# Mutating a helical minibinder against the flagellar chaperone FliS

A leucine lies at the heart of the helical site on FliS, the flagellar export chaperone from Tatumella, flanked by other leucines and bordered by polar side chains. An 87-residue minibinder was mutated against this site, and each variant was compared with the baseline, the best design so far. All structures and binding outcomes were computed rather than measured.

Target sequence: MKSMTGANAYATISVESAVLSASQSQLTTLLFEGALNALAQARLYIDDGNIKGKGPALSRAMNIIENGLKGPLLEWREDPLAAQLISLYDYMVFRLLQASLHNDAAAVSEAERLLKDITSGWKQSLQLPSGQEGSL

Starting binder: MSISEKLLKKAKEIKEKYKGKMPSEIIYILNIIIFLLEFVDEEDLKSIIKQLLDVVRILKEKMKGDSGTVDMLEELEKIFEEALKEM

This is the structural model for those sequences.
């Protein structure tokens, strides 16, 4: 998959000002990294049998995905890229709920892989100048 | 109460105080800030606060003329500056 899918949806939201767009981009990157960190922690807690740590880590990840990453896309759901991302985020949250209920580290790993792909595409798009198509 | 818990509480109070006084794109950014404060590890907290402070200062300049937003950002700036002094 090319990097255009994830980055384009968020770029659609942030088109009105270069300064505001850059601020949103910087913070959105931190959200992706925070969610990935929470997923990695949850996976390790499940693998270690640490029930006390698992719940909060999964809750952190699901909150960032649902409210931080998906929320802003909801008013743009007529856009095909935004709709695809919304569906992926919904699937990730569903899998994370299953992980919480069943201590399923594989479900966390699947959500983690999907989010890594989106994050990678997002970061790659931030490094491309406007009107230039470089690497993926 | 940890520094991160104090900051989160204050940021949520600021969000409630300025409810209805900010454009939607600023509310979106504030929500990201709150989520970062809630979910950052303490090990990374100082670095994250420095980055958030940079964002707040840039937004204050961009949003001059929106007094509700500028007032909110000034309160955020103050709590981040105070937190950095404690660290």
């Amino acid at each position: 998959m090319k990097s255009m899918t994830g980055a384009n949806a968020y770029a659609t939201i942030s088109v009105e000002s270069a300064v505001l767009s850059a601020s949103q981009s910087q913070l959105t990157t931190l959200l992706f990294e925070g969610a990935l960190n929470a997923l990695a922690q949850a996976r390790l807690y499940i693998d270690d049998g640490n029930i006390k740590g698992k719940g909060p880590a999964l809750s952190r990840a699901m909150n960032i995905i649902e409210n931080g990453l998906k929320g802003p896309l909801l008013e743009w759901r007529e856009d095909p890229l935004a709709a695809q991302l919304i569906s992926l985020y919904d699937y990730m949250v569903f899998r994370l709920l299953q992980a919480s209920l069943h201590n399923d580290a594989a479900a966390v790993s699947e959500a983690e892989r999907l989010l890594k792909d989106i994050t990678s595409g997002w970061k790659q798009s931030l490094q491309l100048p406007s009107g230039q198509e470089g690497s993926l | 109460m940890s520094i991160s818990e104090k900051l989160l509480k204050k940021a949520k109070e600021i969000k409630e105080k300025y409810k209805g006084k900010m454009p939607s794109e600023i509310i979106y950014i504030l929500n990201i800030i709150i989520f970062l404060l809630e979910f950052v590890d303490e090990e990374d907290l100082k670095s994250i606060i420095k980055q958030l402070l940079d964002v707040v200062r840039i937004l204050k300049e961009k949003m001059k003329g929106d007094s509700g937003t500028v007032d909110m950002l000034e309160e955020l700036e103050k709590i981040f500056e105070e937190a950095l002094k404690e660290m």

The central leucine was the target's Leu27, with Leu30 and Leu31 nearby. The binder covered this patch with its second and third helices, which also reached Val19 and Leu20 on one side of the site and Asn63 and Ile64 on the other.

## 1. Y28R, I32V and L36E

Against the target, the Y28R, I32V and L36E variant was predicted to perform worse than the baseline. In the binder's second helix, Tyr28 had rested on the target's Gln24 and Pro72, Ile32 on Leu27 and Leu31, and Leu36 on Leu30 and Leu31. The variant could not be docked reliably. Placing a carboxylate against leucines was a plausible cost, although no mutation was isolated.

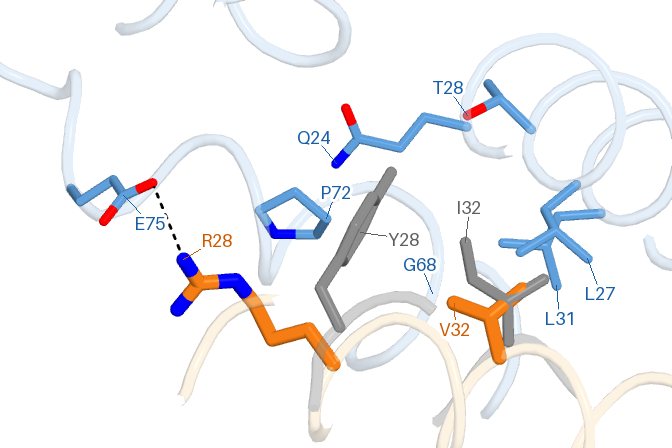
Y28R and I32V near the target's Gln24, Leu27, Leu31 and Pro72, with old side chains in gray, new ones in orange and target residues in blue. Each close-up shows one of several predicted models, with close polar atoms joined by dashes; the text counts only contacts that most of the models share.

## 2. V55A

The V55A variant's affinity was estimated to be lower than the baseline's. Val55, in the binder's third helix, had packed against the target's Gln26 and Leu27, and its replacement left the binding mode uncertain. Alanine was probably too small to fill that space.

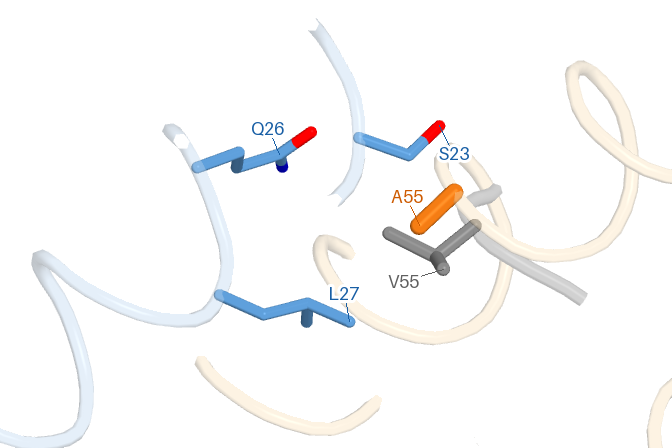
V55A beside the target's Ser23, Gln26 and Leu27.

## 3. E25D, E38M and Q51N

Introducing E25D, E38M and Q51N was expected to give the target a looser partner. The binder's Glu25 had lain against the target's Leu20 and its Gln51 against Leu30, while Glu38 had no stable contact. No dependable complex emerged. Shortening the two contacting side chains may have withdrawn them from the leucines, but the mutations could not be judged separately.

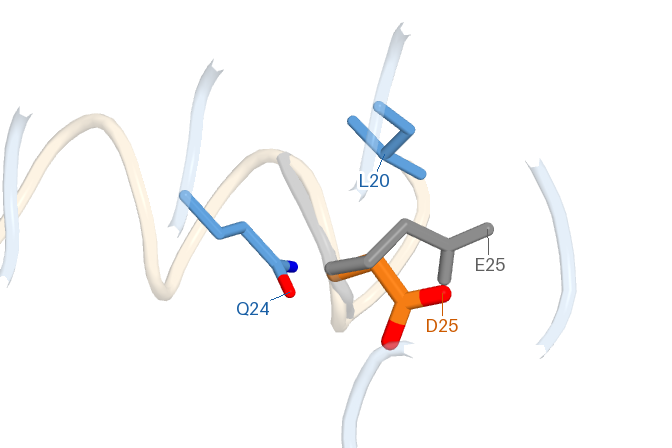
E25D near the target's Leu20 and Gln24, with the variant superimposed on the earlier design's pose.

## 4. F39V

F39V was predicted to enhance affinity greatly over the baseline. Phe39, at the end of the binder's second helix, had packed on the target's Asn63 and Ile64. Valine kept the Ile64 contact and gained a backbone hydrogen bond with the target's Arg60, while the binder's Tyr28 left Pro72. The smaller hydrophobic side chain probably let the helix settle more favorably. This variant became the baseline.

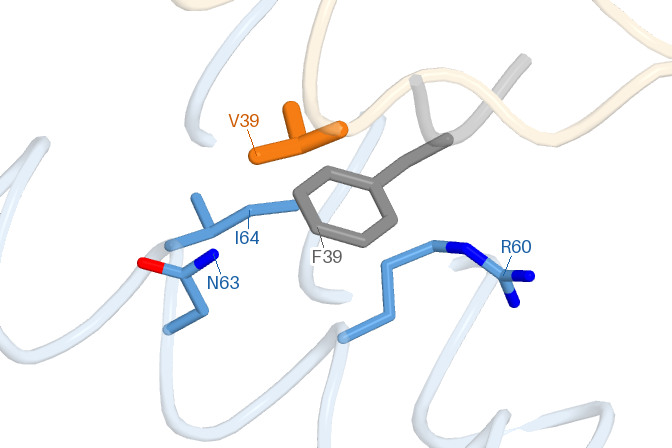
F39V beside the target's Arg60, Asn63 and Ile64.

## 5. E25K

The modeled complex suggested that E25K loosened binding substantially relative to the baseline. Glu25, in the binder's second helix, had packed on the target's Leu20 close to the like-charged Glu16. Lysine retained Leu20, packed on Glu16 and formed a salt bridge with it. These apparently favorable contacts did not explain the result, and the mutation was dropped.

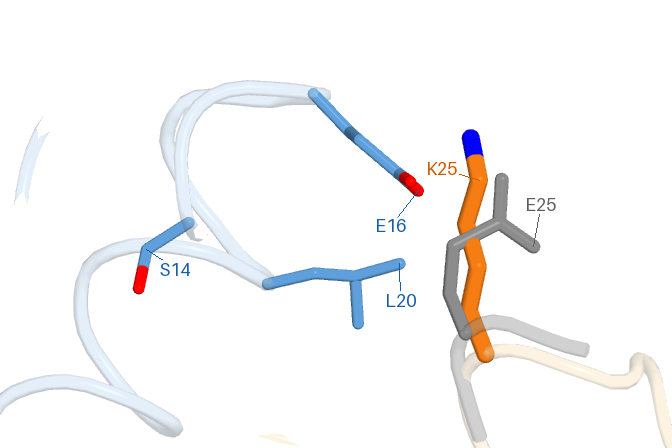
E25K near the target's Ser14, Glu16 and Leu20.

## 6. L59R

The L59R variant was predicted to perform far worse than the baseline. Leu59, in the binder's third helix, had packed on the target's Ser23, whereas arginine only grazed Ser21 and Ser23. The binder also lost the contacts of Glu25 with the target's Leu20, Leu36 with Leu27, and Lys62 with Val19. The long, charged side chain seemed to unsettle packing well beyond its own position.

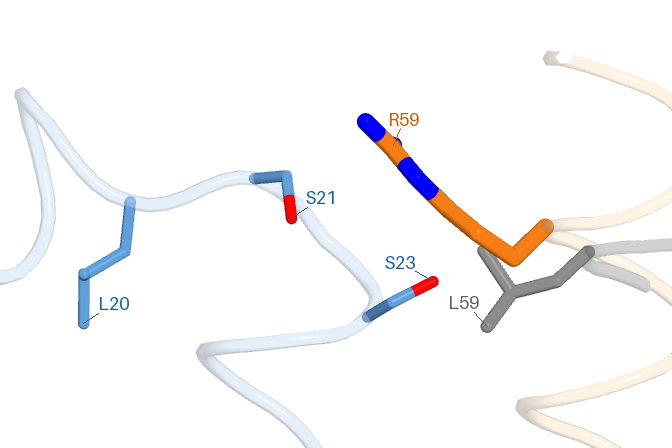
L59R near the target's Leu20, Ser21 and Ser23.

## 7. I29K, E43R and Q51I

With I29K, E43R and Q51I, affinity was estimated to be much lower than the baseline's. The binder's Ile29 had packed on the target's Leu20, Glu43 had hydrogen-bonded to Gln41, and Gln51 had covered Leu30. The variant's placement was too uncertain to assign new contacts. Lysine may have suited the hydrophobic surface of Leu20 poorly, though either other mutation could have contributed.

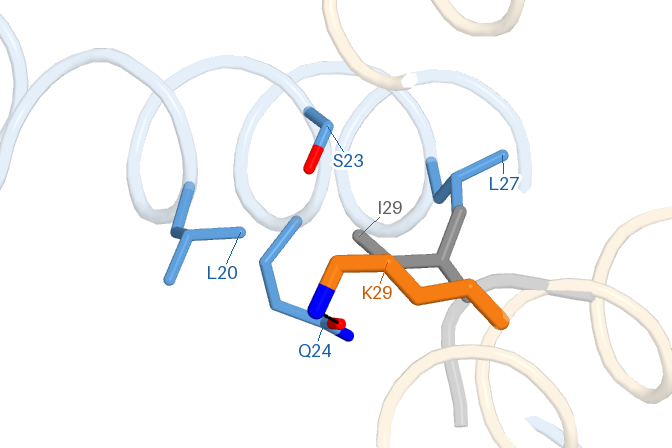
I29K near the target's Leu20, Ser23, Gln24 and Leu27.

## 8. Y28K and I32R

Y28K and I32R together were expected to make the binder a tighter partner than the baseline. In its second helix, Tyr28 had packed on the target's Ile13 and Gln24, and lysine made no lasting contact. Arg32 preserved isoleucine's packing on the target's Leu27 and added hydrogen bonds to Thr28 and to both the side chain and backbone of Gln24. The binder's Lys62 also bonded to the backbone of the target's Val19.

Arginine's aliphatic stem and polar tip appeared suited to this boundary between leucine and polar residues, but its contribution was not isolated. Both mutations were carried forward.

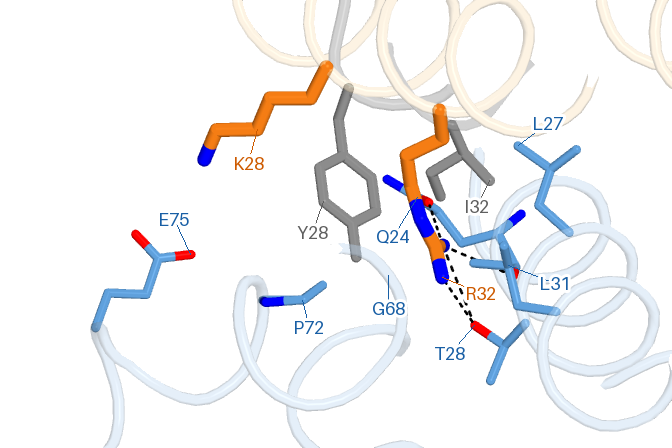
I32R and Y28K near the target's Gln24, Leu27, Thr28 and Leu31.

## 9. Q51E, I58N and K62A

Q51E, I58N and K62A, all in the binder's third helix, were predicted to enhance affinity over the baseline. Glu51 kept glutamine's packing on the target's Leu30 and added a hydrogen bond to Gln26. Position 58 exchanged glancing contacts with the target's Ser23 and Gln26 for one with Val19. Ala62 still packed on Val19 but gave up lysine's hydrogen bond.

Elsewhere, the binder's Ile48 met the target's Leu30, Asp54 bonded to Gln26, and Met63 reached Glu16. The helix may have seated better as a whole. All three mutations entered the baseline.

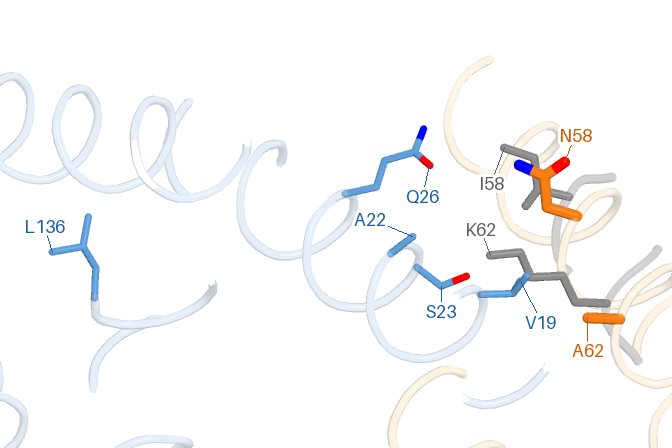
K62A and I58N near the target's Val19, Ala22, Ser23 and Gln26.

## 10. D44G

Modeling suggested that D44G left binding essentially unchanged from the baseline. Asp44, early in the binder's third helix, had hydrogen-bonded to the target's Asn37, and glycine made no persistent contact. This peripheral bond probably offered little advantage over bonding to water. The baseline was retained.

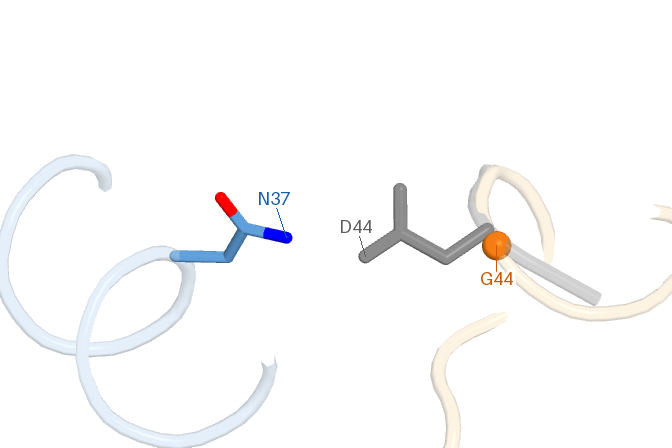
D44G beside the target's Asn37.

## 11. L36V, E43K and V55L

The L36V, E43K and V55L variant was predicted to perform on par with the baseline and was not adopted. The binder's Val36 kept only the target's Leu31, losing Leu27 and Leu30, while Leu55 extended valine's Gln26 contact to Ser23 and Leu27. Position 43 remained marginal near the target's Gln41. The binder's Glu51 gained a backbone hydrogen bond with Gln26, but its Asp54 lost Gln26 and its Leu59 lost Ser23. Extra bulk at position 55 may have offset the reduction at 36.

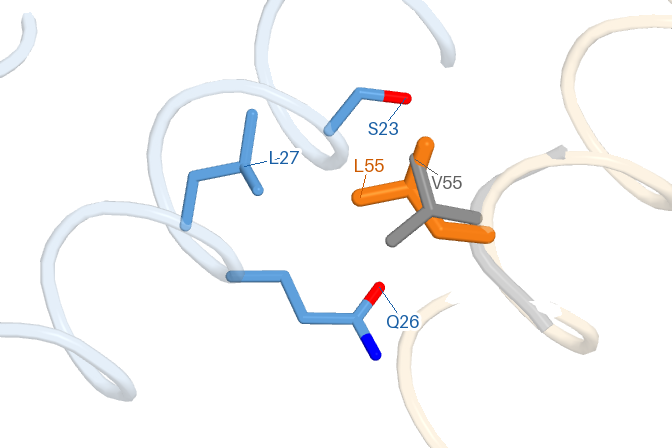
V55L beside the target's Ser23, Gln26 and Leu27.

## 12. D54S

The D54S variant's affinity was estimated to be close to the baseline's. Asp54, in the binder's third helix, had hydrogen-bonded to the target's Gln26, which serine scarcely reached. The bond between the binder's Asp44 and the target's Asn37 also disappeared. Neither seemed essential, and the baseline stood.

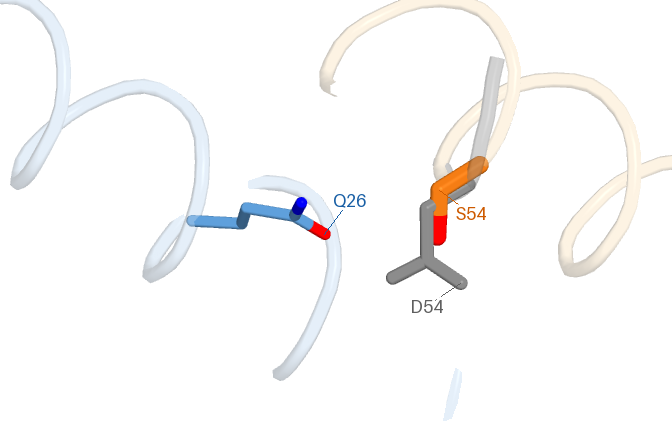
D54S beside the target's Gln26.

## 13. E25Q, R32S and E43S

With E25Q, R32S and E43S, the binder was expected to be about as tight a partner as the baseline, which was kept. Gln25 still packed on the target's Leu20, and Ser43, like glutamate, only brushed Gln41. Ser32 retained a hydrogen bond to the target's Gln24 and contact with Leu27, but lost Thr28 and the Gln24 backbone. The binder's Ile26 gained the target's Leu20, while its Ile29 left Gln24 and its Asp41 lost a bond to Gln41. Arginine's fuller network therefore appeared dispensable, at least in this combination.

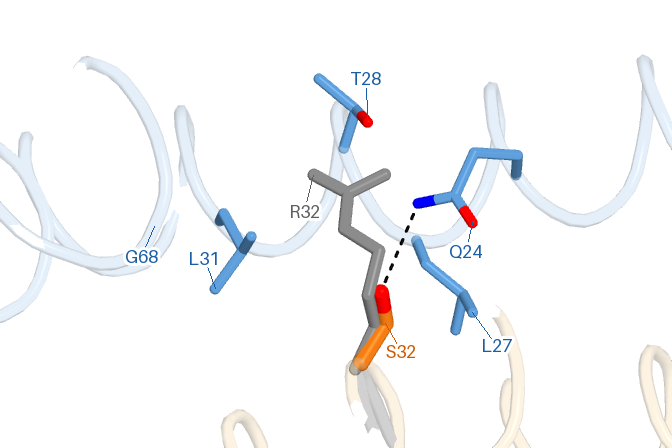
R32S near the target's Gln24, Leu27, Thr28 and Leu31.

## 14. N58S

N58S was predicted to preserve the baseline's affinity. In the binder's third helix, asparagine and serine alike only skimmed the target's Val19, so the exchange probably had little to disturb. The binder's Asp54 lost its bond to the target's Gln26 without evident cost. The mutation was not kept.

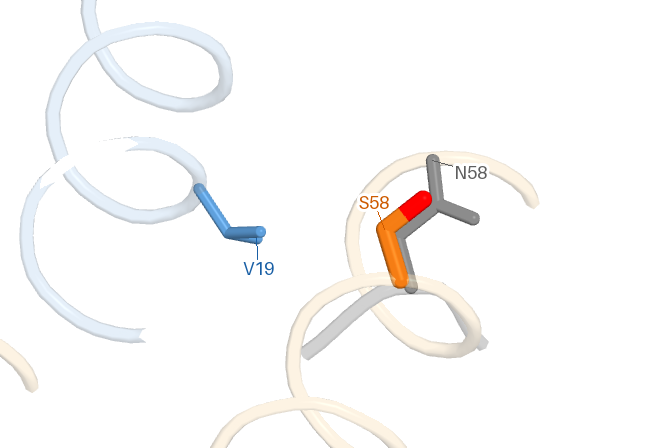
N58S near the target's Val19.

## 15. N58L

The modeled complex suggested that N58L did not appreciably change binding from the baseline. Although larger and hydrophobic, leucine made no more use of the target's Val19 than asparagine had. The binder's Asp54 lost the target's Gln26, and its Leu59 lost Leu20. Position 58 seemed too peripheral for polarity to matter, and asparagine stayed.

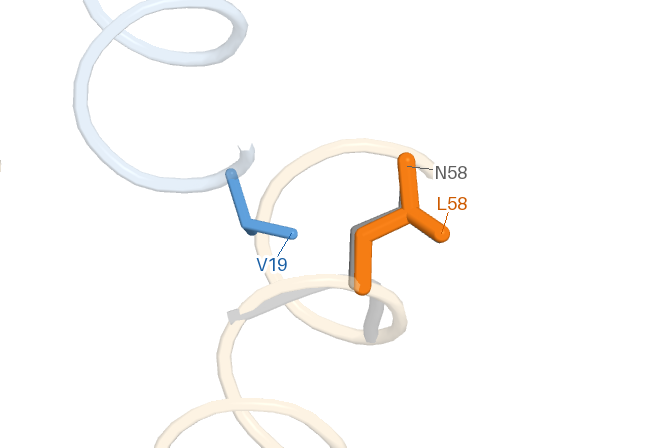
N58L near the target's Val19.

## 16. M72N and M87L

The M72N and M87L variant was predicted to perform worse than the baseline. Neither position, in the binder's fourth helix and at its C-terminus respectively, held a stable target contact before or after. Even so, the binder's Ile48 lost the target's Leu30, and its Leu59 lost Leu20 and Ser23. An indirect effect through the binder's own packing was possible, but the cause remained unresolved.

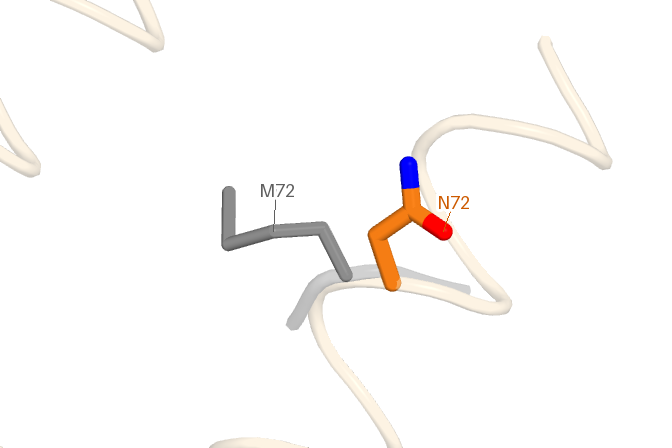
M72N, with no target residue close enough to be drawn.

## 17. I33V, D54K and A62E

With I33V, D54K and A62E, affinity was estimated to be similar to the baseline's. The binder's Val33 preserved isoleucine's packing on the target's Leu27, Lys54 gave up the Gln26 bond, and Glu62 kept Val19 while bonding to Ser17. The binder's Val55 gained the target's Ser23, and its Met63 lost Glu16. These exchanges may have balanced, and none was adopted.

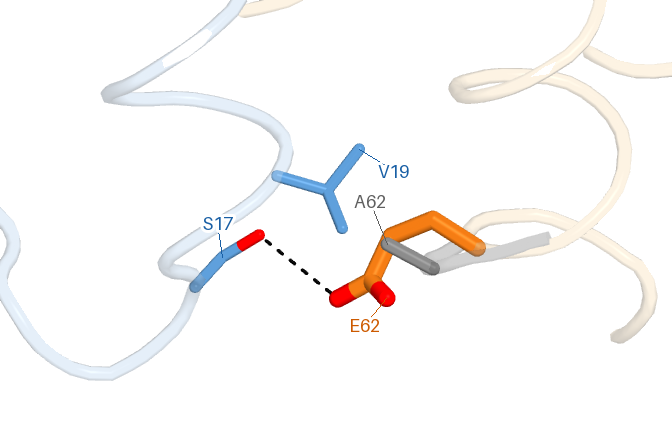
A62E beside the target's Ser17 and Val19.

## The best design and what the target favors

The best design came from step 9 and carried Y28K, I32R, F39V, Q51E, I58N and K62A. It was predicted to bind far better than the starting binder, with a confidently modeled interface.

Final binder: MSISEKLLKKAKEIKEKYKGKMPSEIIKILNRIIFLLEVVDEEDLKSIIKELLDVVRNLKEAMKGDSGTVDMLEELEKIFEEALKEM

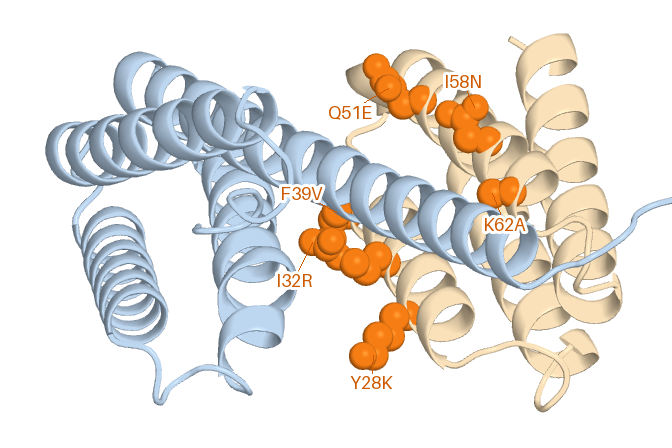
The whole final complex, with the target in pale blue, the binder in pale orange and side chains that differ from the start as orange spheres.

The predictions favored hydrophobic cover over the target's Leu27, Leu30, Leu31 and Ile64, supplied by binder positions 33, 35, 36, 39 and 48. The clearest single gain came from valine in place of phenylalanine at binder position 39. Position 55 appeared to need at least valine's bulk, and position 59 favored leucine over arginine against the target's Leu20 and Ser23.

Polar side chains fitted along the border. The best design used arginine at binder position 32 against the target's Gln24, although serine was tolerated in combination. Its Glu51 bonded to the target's Gln26, and its Asp41 formed a salt bridge with Arg60. Binder positions 44, 54, 58 and 62 were permissive, and their hydrogen bonds appeared to add little.

The predictions argued against Lys25, Ala55 and Arg59 in the binder, each unfavorable alone. Combined mutations gave weaker grounds for avoiding charges at binder positions 29 and 36 and for leaving Met72 and Met87 intact. Overall, they favored well-fitted packing on the target's leucines over added polar contacts at the rim.